An exposed stretch of β-strand poses a mixed chemical problem. Its backbone amides and carbonyls need partners in the right register, while hydrophobic and charged side chains sit close together, some favoring burial and others needing water or a counter-charge. Here such a site belonged to a bactofilin family protein from Phascolarctobacterium faecium, and the binder was an 82-residue minibinder. All structures and judgments of binding below were computed, and none was checked by experiment.

Target sequence: TMFGKNKKDVVAVSTLPLEEFEFLLGRNSILCGNLQTKGASRIDGHFKGIIVSENDVLIGPNGVIEANIFGENVTVAGNVTGNIVARGTLEILASGVLNGDIKAGSLVVEPGAVLRGNIGGIEGIENPELSQAGVSE

Starting binder: GPPPKRVKVKLTPEMYGYPAQMVVDGSDAYLVLLNKDNNVMIFDSDGRKIAERVMSADEVIEWFRERGIDVDEDAIRDLYSR

Backbone model:
């Protein structure tokens, strides 16, 4: 038992739901599938499929994403192949590379950011079951 | 070092449906859109169209160079090959 009294209560040092990310994919991790979240997501690893979030999505500088991404504010510091719809702001940081189409309320970029694709003509995320779905979960 | 400057780029419906290439120069950003027949539109970060005419890839590159704006020449040529 027990170093702990109520072992589950003691082991849980913190619950990190709202100040940080609801979903985190670590740098050396690979995930294929459909991600649906209400909270923020951070992807530092390799993700293939579809990401649909009601909140912010952050692609870290080591992230390699092959997905359509739908989110509130989307930040790209890594490599994304796929289409992005940001209901608010799409931010592409200096290390960010985006190959695909975008639709966003606003676009914020840093020097070094790369965007290759069409603006506003996206049908992929509005039809997520098209060719970008990856494997089933 | 200090954080890189961030450039807000306004997107407008006029930009929709065209292949686009972003050009980012230190403190500002531009969107280069290629319409049919090599009619190029160039928008500044405020969403204002600051050029619209028929230009080859080399002419677009020179357009930026004449204004002292660093441009990735391969990226502009790639826009024309899409």
């Amino acid at each position: 038992t027990m170093f702990g009294k109520n072992k589950k209560d003691v082991v849980a040092v913190s619950t990190l739901p709202l100040e940080e990310f609801e979903f985190l994919l670590g740098r050396n991790s690979i995930l294929c599938g459909n991600l649906q979240t209400k909270g923020a997501s951070r992807i530092d690893g390799h993700f293939k499929g579809i990401i649909v979030s009601e909140n912010d999505v952050l692609i870290g500088p080591n992230g390699v994403i092959e997905a359509n991404i739908f989110g509130e504010n989307v930040t790209v510091a890594g490599n994304v192949t796929g289409n992005i719809v940001a209901r608010g702001t799409l931010e592409i940081l200096a290390s960010g590379v985006l190959n695909g189409d975008i639709k966003a309320g606003s676009l914020v970029v840093e020097p070094g950011a790369v965007l290759r694709g069409n603006i506003g003509g996206i049908e992929g995320i509005e039809n997520p079951e098209l060719s970008q779905a990856g494997v089933s979960e | 070092g200090p954080p890189p400057k961030r450039v807000k780029v306004k997107l407008t419906p006029e930009m929709y449906g065209y292949p686009a290439q972003m050009v980012v120069d230190g403190s500002d950003a531009y969107l280069v859109l290629l319409n049919k027949d090599n009619n190029v539109m160039i928008f500044d970060s405020d969403g204002r169209k600051i050029a619209e005419r028929v230009m080859s890839a080399d002419e677009v590159i020179e357009w930026f160079r004449e204004r002292g704006i660093d441009v990735d020449e391969d990226a502009i040529r790639d826009l024309y090959s899409r």

In the starting model, binder V7 and V9 in strand 1 paired with the backbone of target V109 and L107, while binder G17 and A20 in strand 2 paired with target I119 and G117. Between these strands, the binder's loop residue L11 lay against target A104, L107 and I119. Each trial was made on the best design so far, which I call the template, and every substitution was in the binder.

Trial 1 combined R6->F with Y16->I and gave a poorer predicted binder. Both positions were in loops. R6 had formed a salt bridge with target E91 and rested against V108 and E110, while Y16 had covered target I119 and G120. The variant could not be placed reliably on the target, so there were no new contacts to show which substitution mattered.

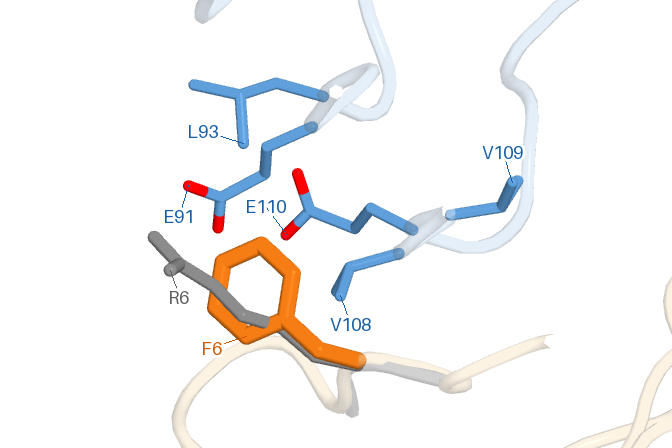
R6->F near target E91, V108 and E110, with the old side chain gray, the new one orange and target residues blue. The close-ups each come from a single predicted structure, whose polar contacts are dashed; the text counts only contacts that most of the models share.

In trial 2, K8->W and D78->H also made a poorer predicted binder. K8 in strand 1 had leaned on target V108, and D78 in helix 2 had only grazed target R116. A bulky indole may have fitted badly beside the paired strand, or the acid near R116 may have been missed, but no dependable complex emerged to tell these apart.

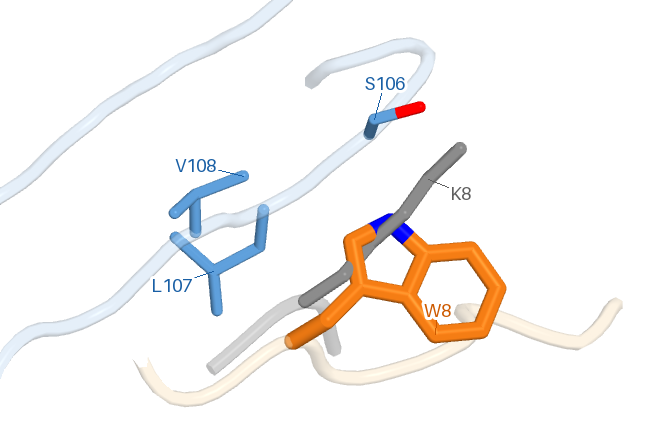
K8->W beside target S106, L107 and V108.

Trial 3, Y16->E with Y18->F, was neither a better nor a poorer predicted binder. E16 made only faint contact with target K103, I119 and G120, and F18 in strand 2 stayed as peripheral as the tyrosine had been. An aromatic ring at 16 was apparently dispensable. The starting design remained the template.

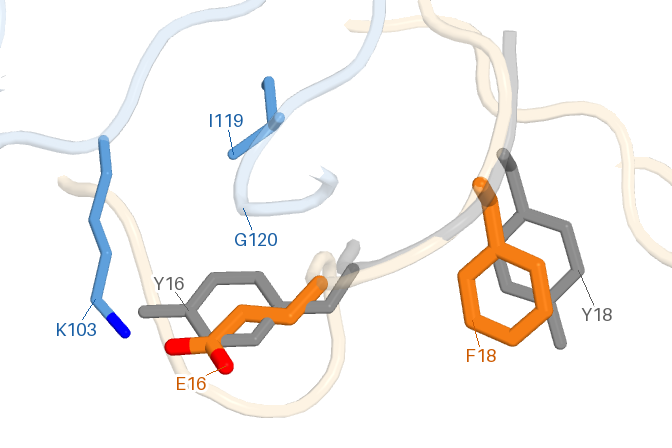
Y16->E and Y18->F with target K103, I119 and G120.

With K10->E and Y16->Q, trial 4 produced a far better predicted binder. Where tyrosine had simply lain on the surface, Q16 hydrogen-bonded to target K103 and the backbone of G121, and touched E123. An amide can both donate and accept hydrogen bonds, which plausibly suited this polar patch. E10 in strand 1 just reached target G105 and S106, whereas K10 had had no steady partner.

The pose shifted too. Binder L11 gained a backbone hydrogen bond to target G105 and contact with G120, and binder P4 moved from target E110 to P111. Binder V9 and L31 lost their packing against target L107 and I119, respectively. Neither substitution could take sole credit, and both entered the template.

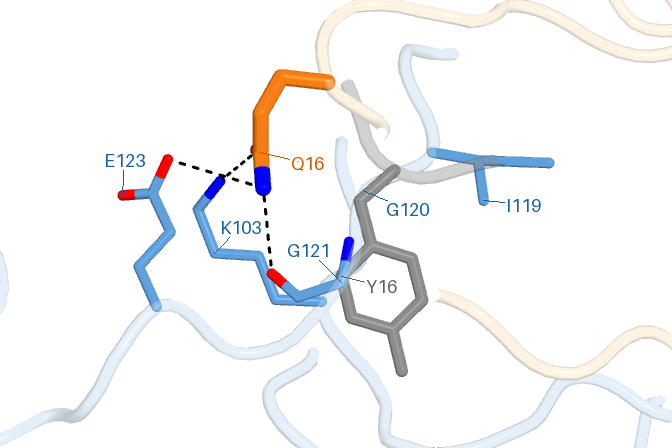
Y16->Q with target K103, G121 and E123, the old binder laid onto the new pose.

Trial 5 brought R6->K, E10->L and E14->M, and the result was a far poorer predicted binder. R6 had still been bridging to target E91, E10 had sat at the edge of the interface, and loop residue E14 had had no regular partner. Trading two exposed acids for greasy side chains may have been unfavorable, but without a credible pose this remained a guess.

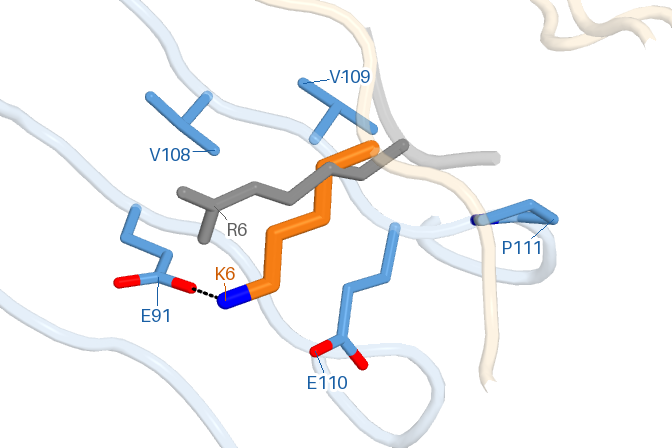
R6->K near target E91, V108 and E110.

L11->E, P13->S and L31->N made trial 6 a far poorer predicted binder, again with no settled placement. L11 had nestled among target A104, L107, I119 and G120, where a carboxylate would probably be costly to bury. Loop residue P13 and strand 3 residue L31 had hardly met the target, though replacing them could have loosened the binder's own structure.

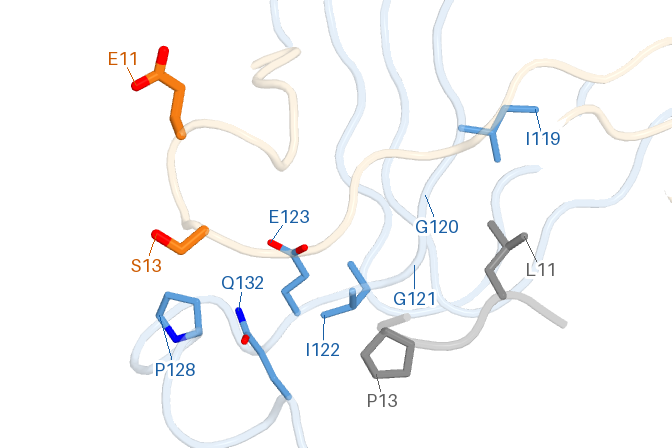
L11->E and P13->S near target I119 through E123, the variant laid onto the earlier design's pose.

For trial 7, R6->P, K8->R and P19->K together yielded a far better predicted binder. P6 kept contact with target E110 but gave up V108 and the E91 salt bridge, so that bridge was evidently not essential. R8 leaned on target V108 as lysine had, and K19 in strand 2 remained marginal. Binder L33 gained contact with target I119, while the L11 contact with target G120, the M15 backbone bond to target G121 and the Q16 bond to target K103 were lost.

These contacts did not explain the gain. Stiffening the loop with proline, or freeing a strand of one, might have helped the backbone geometry. All three substitutions were carried forward.

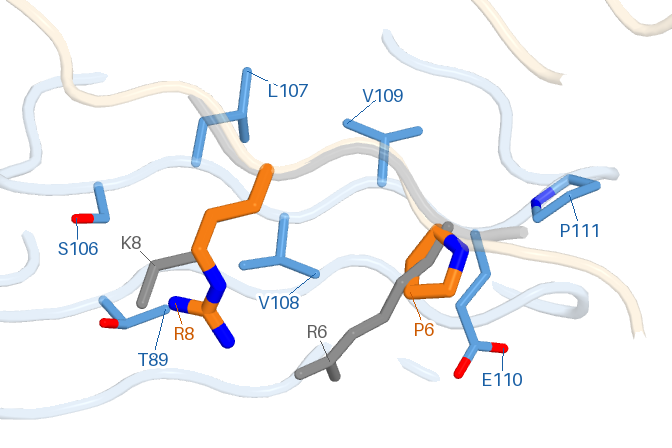
R6->P and K8->R along target S106 through P111.

Trial 8 paired L11->V with L31->Q and was a far poorer predicted binder, with no trustworthy complex. Valine is hydrophobic but shorter and β-branched, so it may have failed to fill leucine's place among target A104, L107 and I119. However, glutamine also brought a polar group to position 31, which had lightly touched target L107 and V109.

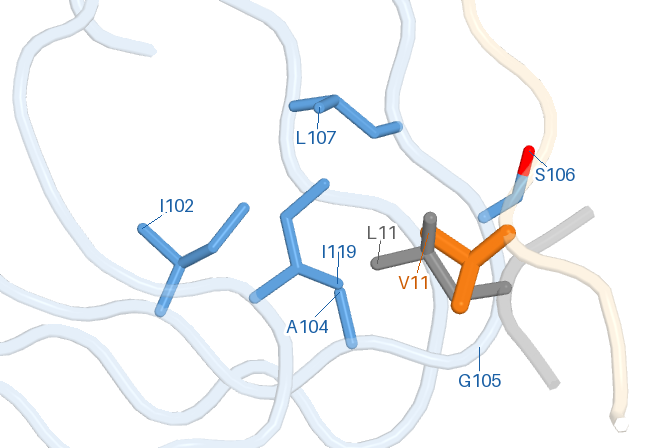
L11->V among target A104, L107 and I119.

A far poorer predicted binder also came from Y18->G and R82->M in trial 9. G18 kept the backbone hydrogen bond that Y18 now made to target I119, although glycine generally destabilizes a strand. The terminal R82 had rested against target R116, despite their like charges, and hydrogen-bonded to the backbone of L115. M82 made no lasting contact. The salt bridge from binder D78 to target R116 disappeared as well, along with M22 and L33 contacts to target E110 and I119, while binder L11 picked up target S106. A floppier strand or a detached C-terminus could have been responsible.

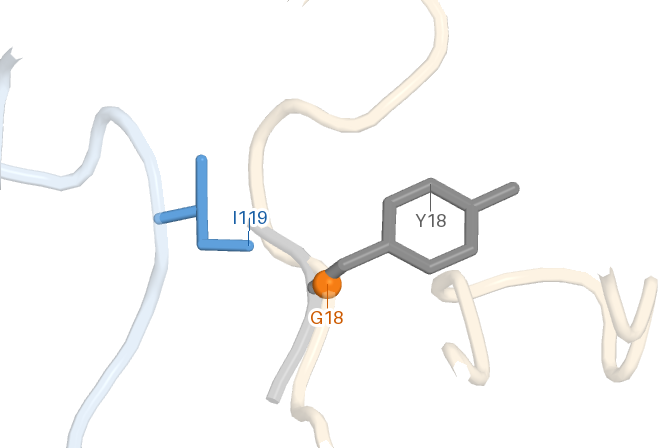
Y18->G beside target I119.

Trial 10 introduced G47->S and E52->D, giving a better predicted binder. Neither position, in a loop and in strand 5 respectively, had steady target contact before or after. Yet binder L11 regained target G120, and M15 and Q16 recovered their hydrogen bonds to target G121 and K103, while L33 let go of target I119. Any effect was presumably indirect, through the binder's fold. This became the template.

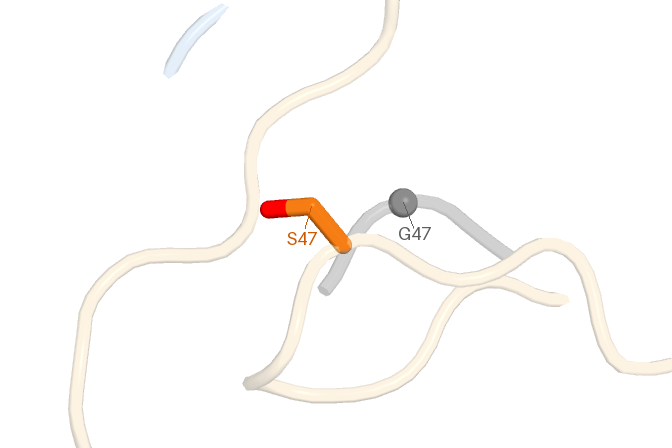
G47->S, with no target residue close enough to be drawn.

In trial 11, the set of R8->M, E10->M and M22->N was a far poorer predicted binder. In the template, R8 and E10 both hydrogen-bonded to target S106, and the methionines made no such bonds. In strand 2, M22 had spanned target V109 and P111. The shorter N22 kept V109 and bonded to the backbone of A113, but lost P111. The L11, M15 and Q16 contacts just recovered were lost again. New packing by binder A20 and L33 against target L115 and I119 seemingly could not offset the missing polar network.

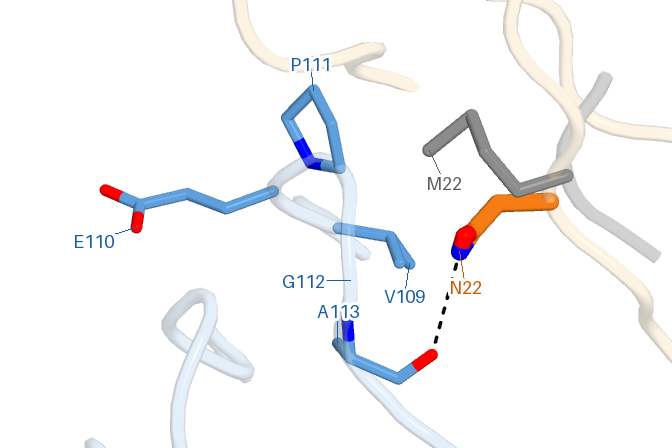
M22->N beside target V109, P111 and A113.

V9->I, K19->R and M22->R left trial 12 a poorer predicted binder. I9 preserved the backbone pairing with target L107 and added side-chain contact, while R19 stayed peripheral. R22 still reached target V109 and P111, but binder V24 lost P111. Placing a charge on that nonpolar patch was one possible cost, though the trial did not isolate it.

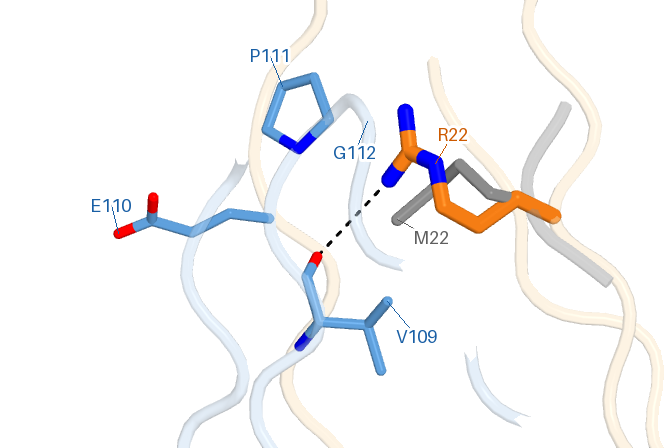
M22->R beside target V109 and P111.

Trial 13, with P6->R, Q16->D and D78->E, came out level with the template as a predicted binder. R6 restored the salt bridge to target E91, and E78 kept the one to R116. D16 formed a salt bridge with target K103 and held the G121 backbone bond, but lost glutamine's contacts with G120 and E123. Nearby, binder T12 replaced M15 in pairing with target G121, and binder Y18 replaced L11 against target I119. The extra charge pairs brought no net gain, perhaps because water competes well for exposed charges, and the template stayed.

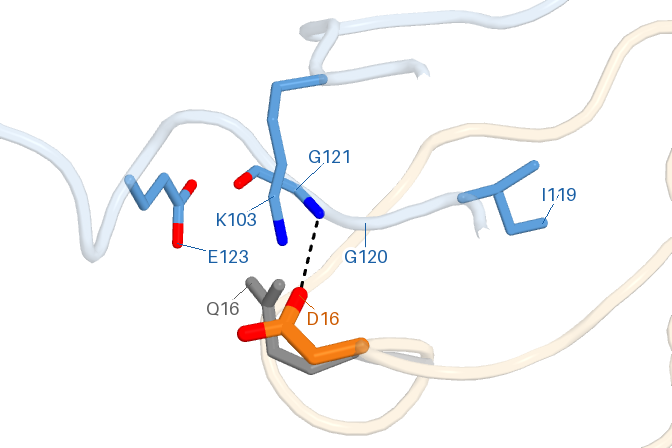
Q16->D with target K103, G121 and E123.

The substitutions of trial 14, L11->I, L31->T and R82->M, gave a far poorer predicted binder that found no convincing pose. Isoleucine matches leucine in size but branches closer to the backbone, which may have suited the hollow at target A104, L107 and I119 badly. L31 had by now been lying against target V109, and R82 against R116, so the cause was again ambiguous.

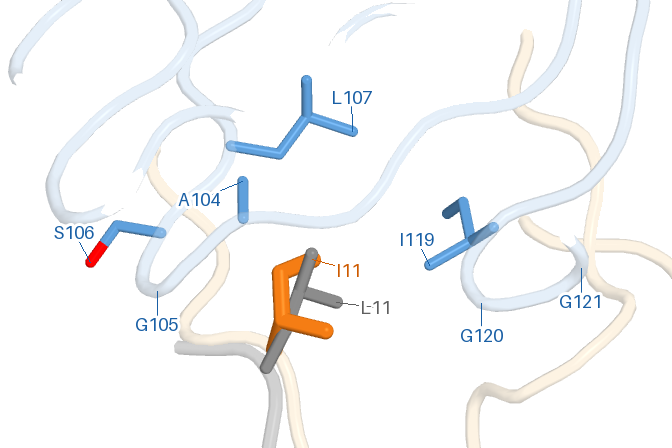
L11->I among target A104, L107, I119 and G120.

P6->A and Y18->F in trial 15 made an equally good predicted binder. A6 still touched target E110, and F18 kept the backbone bond to target I119. Neither the proline ring nor the tyrosine hydroxyl appeared necessary, and the template was unchanged.

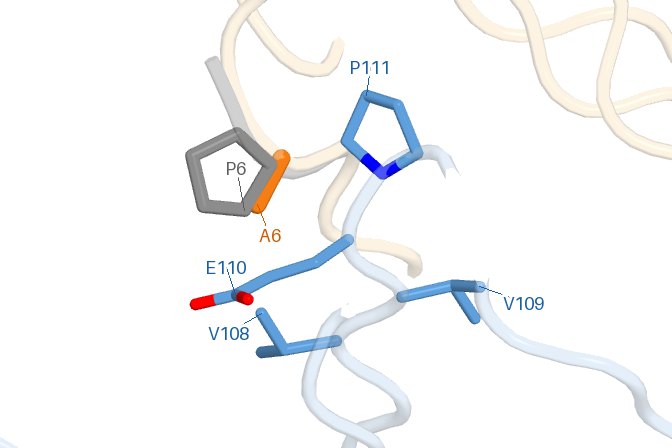
P6->A next to target V108 through P111.

Trial 16 tested K5->L and K19->M, which gave a comparable predicted binder and were not kept. Loop position 5 skimmed target P111 with either side chain, as position 19 did target G117, N118 and I119. Hydrophobic groups there probably had little to bury.

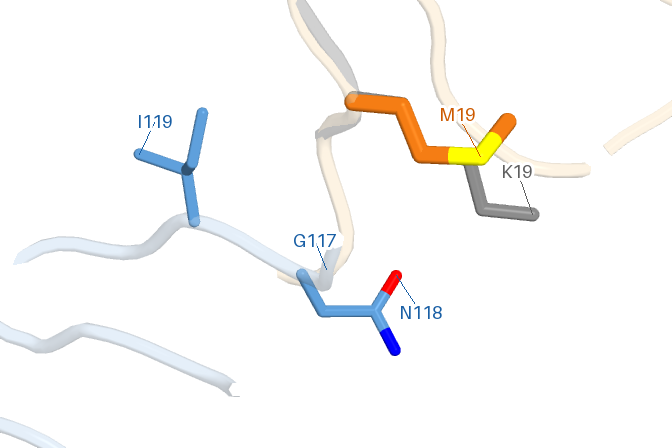
K19->M near target G117, N118 and I119.

With P4->Y and V24->Y, trial 17 was likewise about as good a predicted binder as the template. Both tyrosines, in the N-terminal loop and strand 2 respectively, retained contact with target P111, and Y24 added a hydrogen bond to the backbone of G112. This rim seemed to accommodate larger rings without rewarding them.

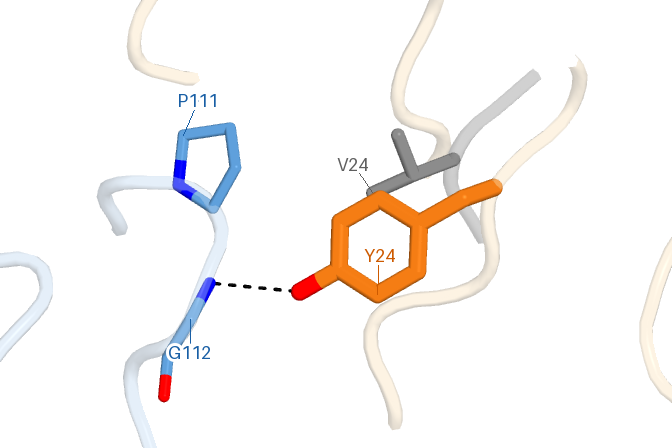
V24->Y beside target P111 and G112.

The best design overall was that of trial 10, a far better predicted binder than the start, with a confidently modelled interface. It carried R6->P, K8->R, K10->E, Y16->Q, P19->K, G47->S and E52->D.

Final binder: GPPPKPVRVELTPEMQGYKAQMVVDGSDAYLVLLNKDNNVMIFDSDSRKIADRVMSADEVIEWFRERGIDVDEDAIRDLYSR

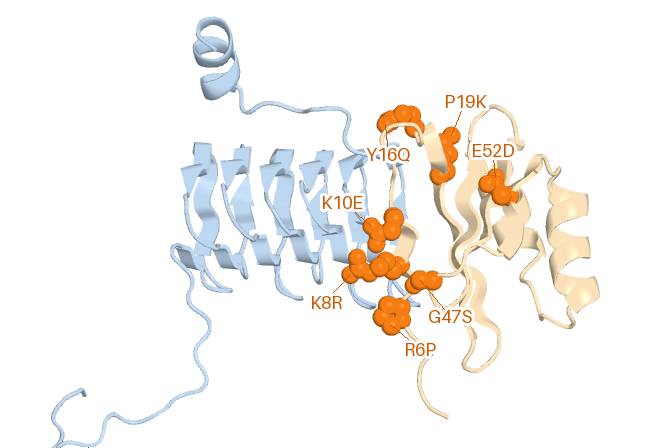
The final complex, with the target pale blue, the binder pale orange and side chains that differ from the start as orange spheres.

For this target, the predictions favored backbone pairing along two segments: binder V7, V9 and L11 with target V109, L107 and G105, and binder M15, G17 and Y18 with target G121 and I119. Between them, they favored leucine at binder 11 against target A104, L107 and I119, with leucine at 31 and methionine at 22 covering V109. Positions 11 and 31 always changed together, so their separate importance remained unresolved.

Around that core, the models favored polar side chains: glutamine or aspartate at binder 16 for target K103 and G121, arginine at 8 and glutamate at 10 for target S106, and an acid at 78, with R82 retained, beside target R116. Binder positions 4, 5, 6, 19 and 24 allowed some variety, and a salt bridge to target E91 was optional. The changes to avoid, all seen only in combinations, were replacing L11 and L31, putting hydrophobic residues at 8 or 10, making 22 polar or charged, placing glycine at 18, and swapping R82 for methionine.